# Interface edits in a minibinder for a Flavobacteriaceae NUDIX hydrolase

The target is a NUDIX hydrolase from Flavobacteriaceae. The site consists mostly of loops, where proline and phenylalanine rings lie among charged side chains and exposed backbone groups.

Target sequence: MREEISVTTDAVVFYKSNSGISVLLIKRKNQPFKDSWALPGGFLEPEETLKKACERELKEETGLKIKNWTQIGVYDKVDRDPRKRIISIAFACLLTQRPIAKAADDAKEVSWEILPIRQDFSLAFDHQQIIEDAMLKLNIKNEISHT

Starting binder, 93 residues: SEGMSREELLRLFRRLMERLFKEYLKELRKAEKEGSLKGLKKVKEKYQEGFFRLFRKMMKKFDSEELYEVFNEFMKRMSKEFRRFIELLRRRQ

The two are predicted to dock like this:
Amino acid sequence: MREEISVTTDAVVFYKSNSGISVLLIKRKNQPFKDSWALPGGFLEPEETLKKACERELKEETGLKIKNWTQIGVYDKVDRDPRKRIISIAFACLLTQRPIAKAADDAKEVSWEILPIRQDFSLAFDHQQIIEDAMLKLNIKNEISHT
Amino acid sequence: SEGMSREELLRLFRRLMERLFKEYLKELRKAEKEGSLKGLKKVKEKYQEGFFRLFRKMMKKFDSEELYEVFNEFMKRMSKEFRRFIELLRRRQ
């Protein structure tokens, strides 16, 4: 009998302000990584596309309605999720006006974190790598890039 | 053995995680001494996958909130140490 493989999406929402670029994170309500910060996201449902799942989960967890996305990549390492075999597809966008995000559903809290992510800020799963890949794909440079 | 209590399984899990964590720290130090940010990232990735694999094996034996609590403790410790070695590397450069 073949083991089930699930698909999720993760949303990397950047916001550019005068003080720099921030990324939207949610605080997880449930195990694994309960109380850790993570990207908004969740499981693909049978009758939706990946992009629609990303939009739905973002809205459910944060209230944000965002339609314009860049697909960043596929994250398929065998052991990237401690629950089971999960493949994730990440999408990103860059906003120039900060929308009001409100924690809802499976999220305890939301936060806009200035890049680069502080060393004492613990991210769930492989989400640090997803953010870094998204920065590269969207040509977002950190403060070290011009040395 | 099949007769291990919940408490004995939890202690075994913590011991296995602690052993793996010590190996992780050793490899982080080696990569930091070599001056390799790429090396530090590879060590973190390798050991995170190892922690996940150990956790999945233990969850098949017994599924409990206490296993998640121990697991999350070690994930936070792993992330904290990674950031400490990033800072040490940055100070050398």
């Amino acid at each position: 009998m073949r083991e089930e493989i699930s698909v999720t999406t993760d949303a990397v929402v950047f916001y550019k302000s005068n003080s720099g670029i921030s990324v939207l994170l949610i605080k997880r309500k449930n195990q694994p990584f309960k109380d850790s910060w993570a990207l908004p996201g969740g499981f693909l449902e049978p009758e939706e596309t990946l992009k629609k799942a990303c939009e739905r989960e973002l809205k459910e967890e944060t209230g944000l309605k965002i339609k314009n996305w860049t697909q960043i990549g596929v994250y398929d390492k065998v052991d990237r999720d401690p629950r089971k075999r999960i493949i994730s597809i990440a999408f990103a966008c860059l906003l120039t006006q900060r929308p009001i995000a409100k924690a809802a559903d499976d999220a305890k809290e939301v936060s806009w974190e200035i890049l680069p992510i502080r060393q004492d800020f613990s991210l769930a799963f492989d989400h640090q790598q997803i953010i870094e890949d998204a920065m590269l794909k969207l040509n977002i440079k950190n403060e070290i890039s011009h040395t | 053995s099949e007769g291990m209590s919940r408490e004995e399984l939890l202690r075994l899990f913590r011991r296995l995680m602690e052993r793996l964590f010590k190996e992780y720290l050793k490899e982080l130090r080696k990569a930091e001494k070599e001056g390799s940010l790429k090396g530090l990232k590879k060590v973190k990735e390798k050991y995170q996958e190892g922690f996940f694999r150990l956790f999945r094996k233990m969850m098949k034996k017994f599924d409990s909130e206490e296993l998640y609590e121990v697991f999350n403790e070690f994930m936070k410790r792993m992330s904290k140490e990674f950031r400490r070695f990033i800072e040490l590397l940055r100070r050398r450069q």

Binder helix 2 initially lies along the target loop from Lys77 to Lys84, while helix 3 meets target Gln31 to Phe33 and the loop around Gln119. All effects on binding described here are computed, as are the structures, and would need to be confirmed by experiment. Each mutant is made from and compared with the reference, the best design up to that point.

## Glu45Ala, Gln48Glu, Arg56Leu and Tyr68Glu

The mutant combining Glu45Ala, Gln48Glu, Arg56Leu and Tyr68Glu comes out behind the starting design in the prediction. It cannot be placed reliably on the target. The edits remove the charges pairing Glu45 with target Lys77 and Arg56 with target Asp79, along with the ring resting on target Gln31 and Pro32. Any of these losses could contribute.

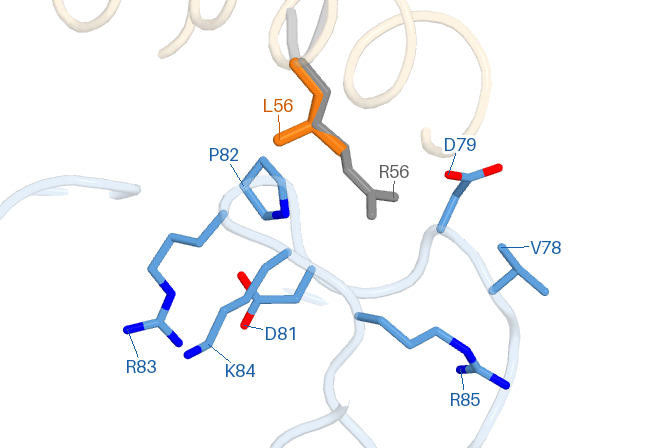
Arg56Leu laid onto the earlier pose near target Asp79 and Pro82, with the old side chain gray, the new one orange and target residues blue. In every panel, a dashed line is a polar contact in that particular model; only those that persist from model to model count as bonds in the text.

## Arg56Ile and Phe71Leu

Arg56Ile with Phe71Leu also falls behind in the prediction, and its binding mode is uncertain. Isoleucine cannot reproduce the arginine's salt bridge or its hydrogen bond to the target Val78 backbone. That is a plausible cause, although the Phe71 ring against target Phe33 and Pro82 is replaced too.

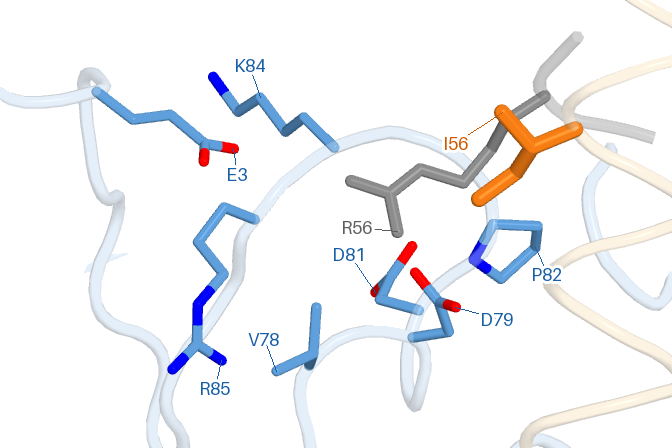
Arg56Ile beside target Val78, Asp79 and Pro82.

## Arg19Glu, Glu45Asp, Tyr68Phe and Asn72Asp

Together, Arg19Glu, Glu45Asp, Tyr68Phe and Asn72Asp leave the prediction about level and are not kept. The shorter Asp45 loses target Lys77, Phe68 retains only target Gln31, and Asp72 gives up the asparagine's hydrogen bonds. Position 19 is off the interface. Binder Arg53 gains packing on target Asp79, but the contacts do not explain why the losses cost so little.

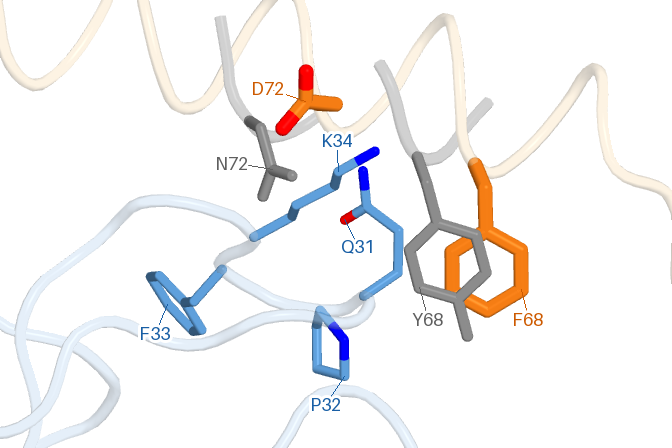
Asn72Asp and Tyr68Phe along target Gln31 to Lys34.

## Glu49Asp, Arg83Asn, Glu87Lys and Arg90Met

With Glu49Asp, Arg83Asn, Glu87Lys and Arg90Met, the prediction is essentially unchanged, so the reference stays. Position 49 trades contact with target Asp79 for a salt bridge to target Lys77. Asn83 hydrogen-bonds to the target Asp120 backbone, perhaps making up for the arginine's lost bonds nearby. Lys87 and Met90 make no lasting contact.

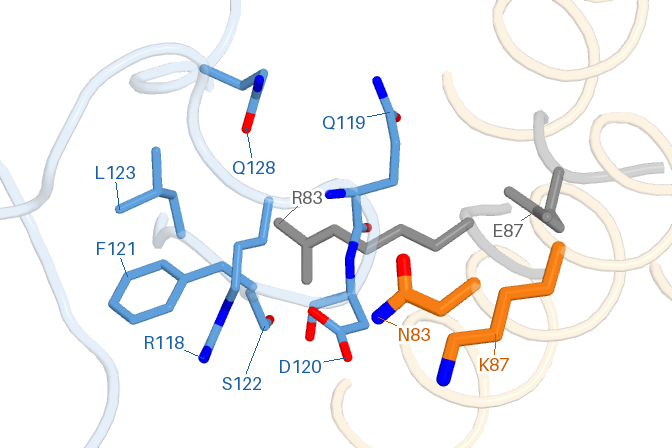
Arg83Asn and Glu87Lys near target Gln119, Asp120 and Phe121.

## Lys41Arg, Glu49Arg, Glu69Asp and Asn72Asp

The set Lys41Arg, Glu49Arg, Glu69Asp and Asn72Asp roughly ties with the reference in the prediction and is set aside. Arg41 pairs with target Glu132, and Asp69 and Asp72 hydrogen-bond to target Gln31. However, Arg49 brings positive charge close to target Lys77, whose salt bridge with binder Glu45 disappears. Gains and losses may cancel.

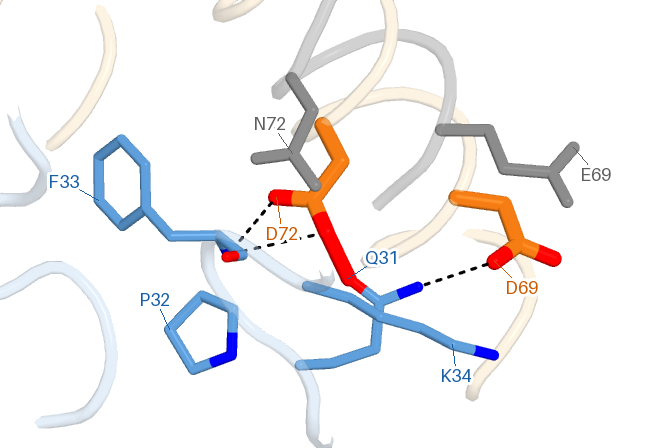
Asn72Asp and Glu69Asp beside target Gln31, Pro32 and Phe33.

## Arg83Ala

Arg83Ala comes out ahead in the prediction and becomes the reference. On helix 3, the arginine hydrogen-bonds to the backbone of target Arg118, Gln119 and Phe121, whereas alanine simply rests against target Gln119 and Asp120. Binder Ser79 now reaches target Ser122, binder Phe82 meets target Gln119, and binder Phe52 exchanges target Asp81 and Pro82 for Phe125. Removing a long side chain may let the binder settle more comfortably.

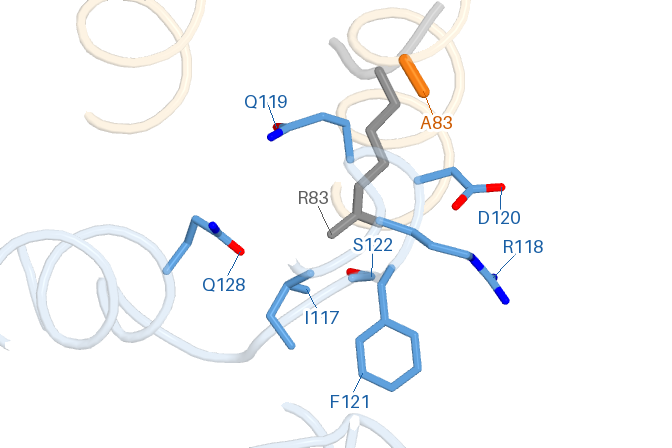
Arg83Ala facing target Arg118 to Ser122.

## Phe52Asn

The prediction puts Phe52Asn ahead, and the edit is carried forward. The phenylalanine on helix 2 lies against target Phe33, Asp79, Arg80 and Phe125. Asparagine instead hydrogen-bonds to the backbone of target Asp79 and Arg80 and fits against Asp81 and Pro82 in the same loop. A small amide probably suits this exposed backbone better than a ring does. Binder Asn72 also gains a bond to the target Lys34 backbone.

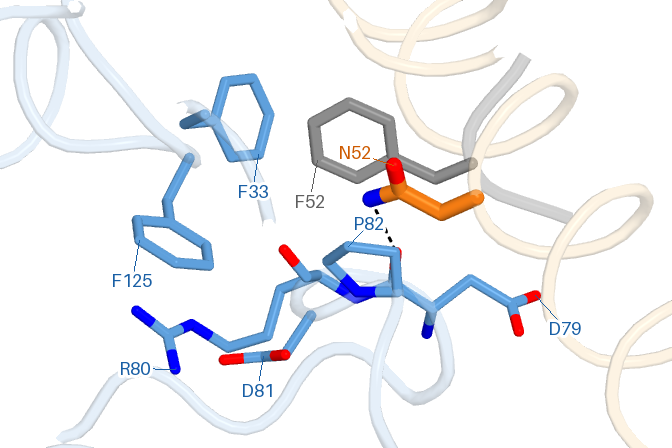
Phe52Asn among target Phe33, Asp79 to Pro82, and Phe125.

## Phe55Tyr

Phe55Tyr lands far behind in the prediction. Either ring on helix 2 contacts target Pro82, but in the mutant, binder Phe71 and Asn72 lose their packing on target Phe33, and Asn72 loses its bond to target Lys34. The added hydroxyl may be hard to accommodate, disturbing the neighboring helix, though the local contact does not explain so large an effect.

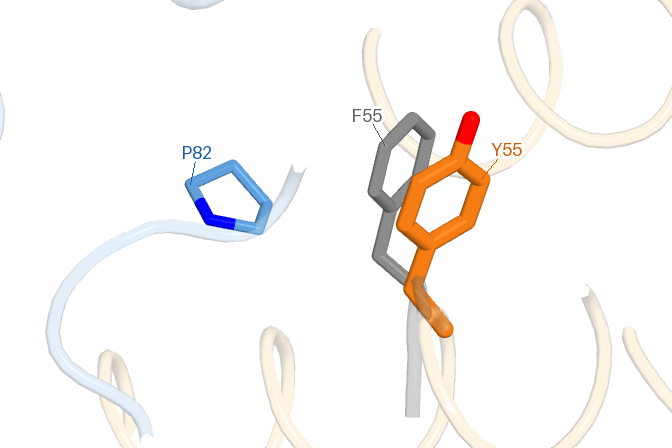
Phe55Tyr against target Pro82.

## Lys41Arg and Gln48Lys

Pairing Lys41Arg with Gln48Lys puts the mutant far behind in the prediction. Position 41 loses the salt bridge it has with target Glu132 in this reference, while Lys48 gains a hydrogen bond to the target Phe125 backbone. Since Lys41Arg also occurs in an earlier, level mutant, suspicion falls on the new charge at 48, but neither edit is isolated.

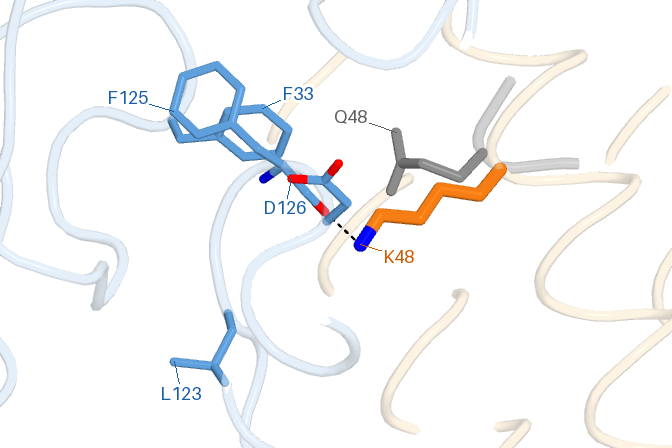
Gln48Lys near target Phe33, Phe125 and Asp126.

## Lys41Ile, Arg53Ala, Phe71Tyr and Arg90Gln

The combination of Lys41Ile, Arg53Ala, Phe71Tyr and Arg90Gln comes out far behind in the prediction. Salt bridges to target Glu132 and Asp79 vanish from positions 41 and 53, binder Glu45 loses its pairing with target Lys77, and position 90 releases target Thr147. Tyr71 keeps the phenylalanine's contacts. Lost charge pairing is a likely cause, although the hydroxyl could also matter.

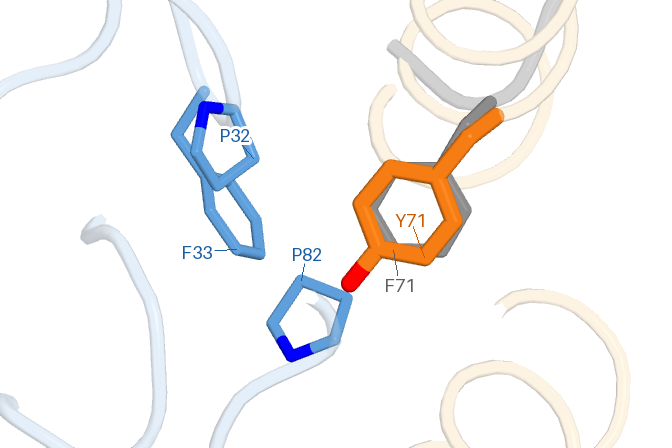
Phe71Tyr among target Pro32, Phe33 and Pro82.

## Glu65Tyr

Glu65Tyr makes little difference to the prediction and is not retained. The tyrosine on helix 3 leans on target Gln31, which the glutamate only grazes, while binder Asn72 and Phe82 lose some packing. Extra surface at this edge seems to offer little net benefit.

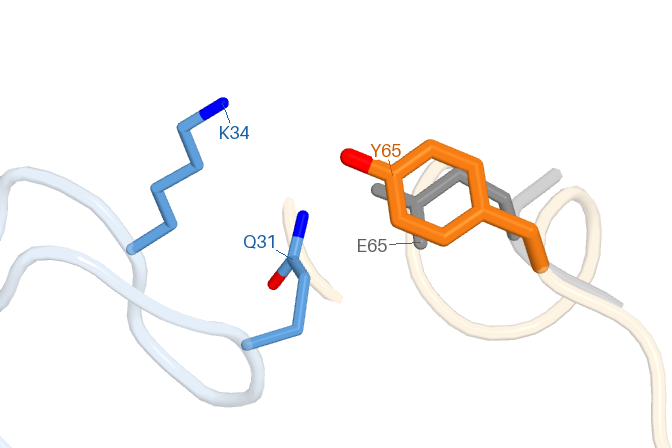
Glu65Tyr near target Gln31 and Lys34.

## Phe55Trp, Glu65Lys, Phe71Tyr and Phe82Ser

In the prediction, the mutant with Phe55Trp, Glu65Lys, Phe71Tyr and Phe82Ser ends up far behind. No dependable complex emerges. Binder Phe55 and Phe71 both touch target Pro82 in the reference, so enlarging them may crowd it, but the charge reversal at binder position 65 and the lost ring at 82 cannot be excluded.

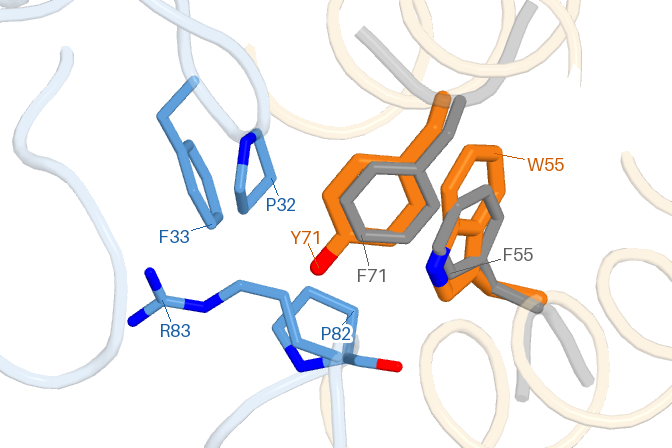
Phe71Tyr and Phe55Trp near target Pro32, Phe33 and Pro82.

## Met75Gln

Met75Gln runs about even in the prediction, leaving the reference in place. Glutamine on helix 3 lies against target Phe33 as methionine does, suggesting that a flexible side chain of similar length is enough here, even with a polar tip.

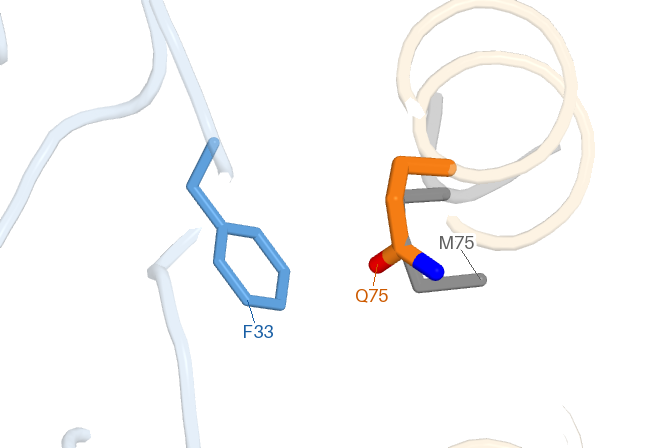
Met75Gln against target Phe33.

## Arg56Asp

On its own, Arg56Asp drops the design far behind in the prediction. The mutant's placement is unresolved. In the reference, the arginine pairs with target Asp79, hydrogen-bonds to the target Val78 backbone and lies along target Pro82 and Lys84. Aspartate lacks that reach and probably repels Asp79. This agrees with the earlier setbacks involving leucine and isoleucine here.

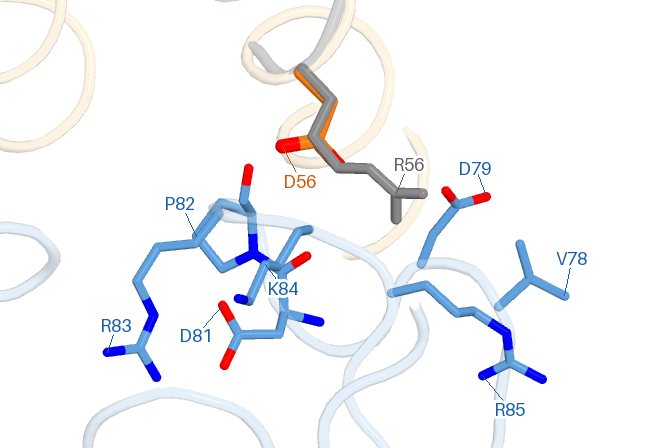
Arg56Asp laid onto the earlier pose beside target Val78, Asp79, Pro82 and Lys84.

## Asn52Trp and Arg90Ser

The prediction places Asn52Trp with Arg90Ser far behind, without a trustworthy binding mode. Tryptophan is probably too bulky to reproduce the asparagine's backbone bonds, consistent with asparagine outperforming phenylalanine. Replacing Arg90, which contacts target Thr147, may contribute as well.

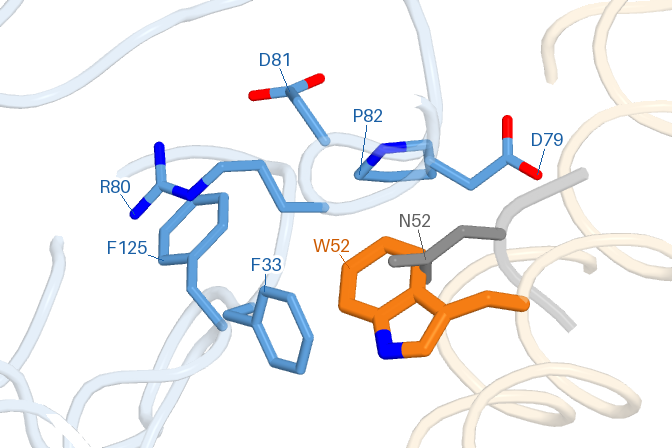
Asn52Trp near target Phe33, Asp79, Arg80 and Phe125.

## Phe71Leu and Ser79Gln

Phe71Leu and Ser79Gln together move ahead in the prediction, and both enter the reference. Leucine keeps the contact with target Pro82 while giving up target Pro32 and Phe33. Gln79 reaches farther than serine, hydrogen-bonding to the target Asp120 backbone and resting on target Ser122. Binder Gln48 also bonds to the target Phe125 backbone. These bonds may outweigh the lost packing, though the edits' shares cannot be separated.

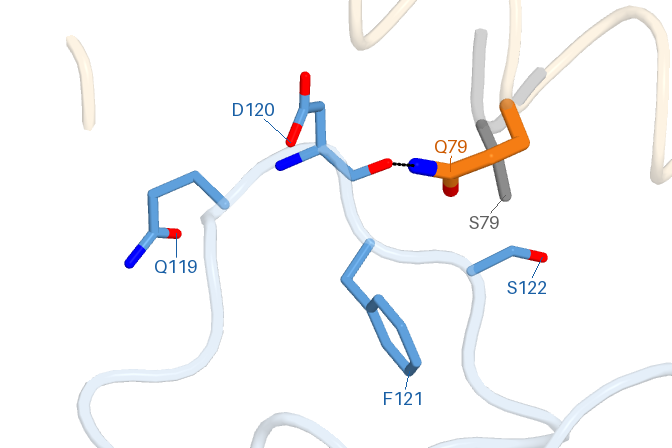
Ser79Gln beside target Gln119 to Ser122.

## Arg6Glu

Arg6Glu leaves the prediction about where it is and is not adopted. Neither residue on helix 1 holds a contact with the target, which probably explains why reversing the charge matters so little.

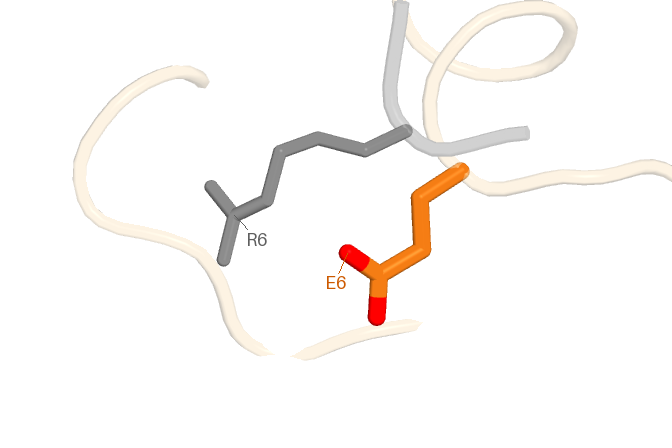
Arg6Glu, with no target residue close enough to be drawn.

## Arg11Glu, Lys41Arg, Glu49Leu and Met59Lys

The mutant carrying Arg11Glu, Lys41Arg, Glu49Leu and Met59Lys comes out ahead in the prediction and becomes the reference. Leu49 preserves the contact with target Asp79 while removing a negative charge beside it. Lys59 hydrogen-bonds to the backbone of target Arg83, where methionine has no stable contact. Arg41 keeps the salt bridge with target Glu132 but loses a bond to target Gln119, and position 11 stays off the interface. Reduced repulsion and the new backbone bond are both plausible contributors.

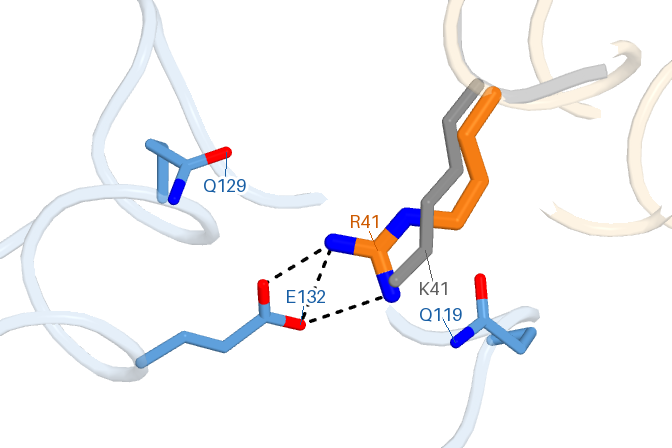
Lys41Arg near target Gln119, Gln129 and Glu132.

## Phe82Tyr

Phe82Tyr comes out about level in the prediction, so the reference stands. Either ring on helix 3 only brushes target Gln119, apparently leaving the hydroxyl little to do. Elsewhere, binder Arg41 gains a hydrogen bond to target Gln129, while binder Glu45 loses its salt bridge to target Lys77.

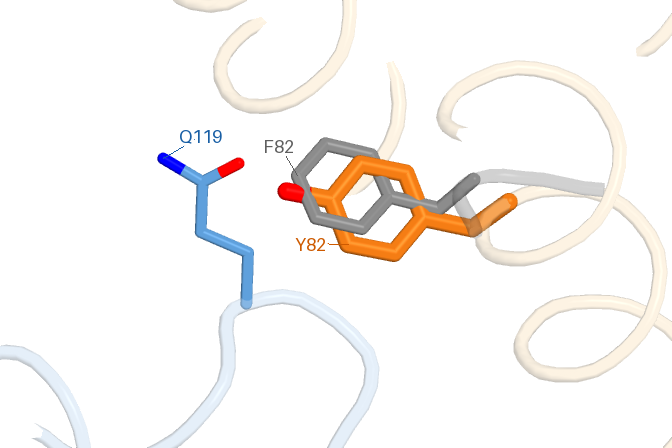
Phe82Tyr near target Gln119.

## The final design and what the target wants

The best design carries Arg11Glu, Lys41Arg, Glu49Leu, Phe52Asn, Met59Lys, Phe71Leu, Ser79Gln and Arg83Ala. It comes out far ahead of the start in the prediction, with a confidently modelled interface.

Final sequence: SEGMSREELLELFRRLMERLFKEYLKELRKAEKEGSLKGLRKVKEKYQLGFNRLFRKMKKKFDSEELYEVLNEFMKRMQKEFARFIELLRRRQ

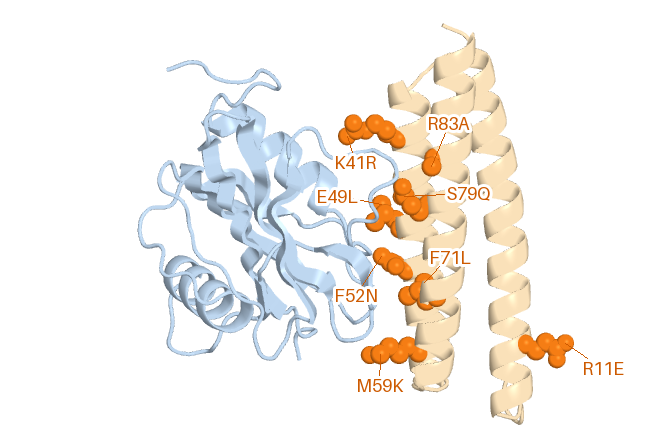
The whole final complex, with the target pale blue, the binder pale orange and side chains that differ from the start as orange spheres.

The predictions favor a helix 2 that matches the target loop around Asp79 and Pro82 in charge, shape and hydrogen bonding. Single edits give the clearest support for arginine at binder position 56 to engage target Asp79, asparagine at 52 to bond to the loop backbone, and phenylalanine at 55 against target Pro82. On helix 3, they favor a small alanine over arginine at 83, facing target Gln119 and Asp120.

Combined edits give less direct support for basic residues at binder positions 41 and 53, opposite target Glu132 and Asp79, and for leucine at 49 and 71. The same holds for lysine at 59 and glutamine at 79, both long enough to reach target backbone. Binder positions 6, 65, 75 and 82 tolerate the single substitutions tried.

The predictions disfavor replacing binder Arg56 or adding a hydroxyl to Phe55. They also caution against large rings at 52 and, less certainly, against lysine at 48 or stripping helix 2 of its salt bridges. Overall, they favor polar side chains sized to meet the exposed loop backbone, around compact nonpolar packing on target Pro82.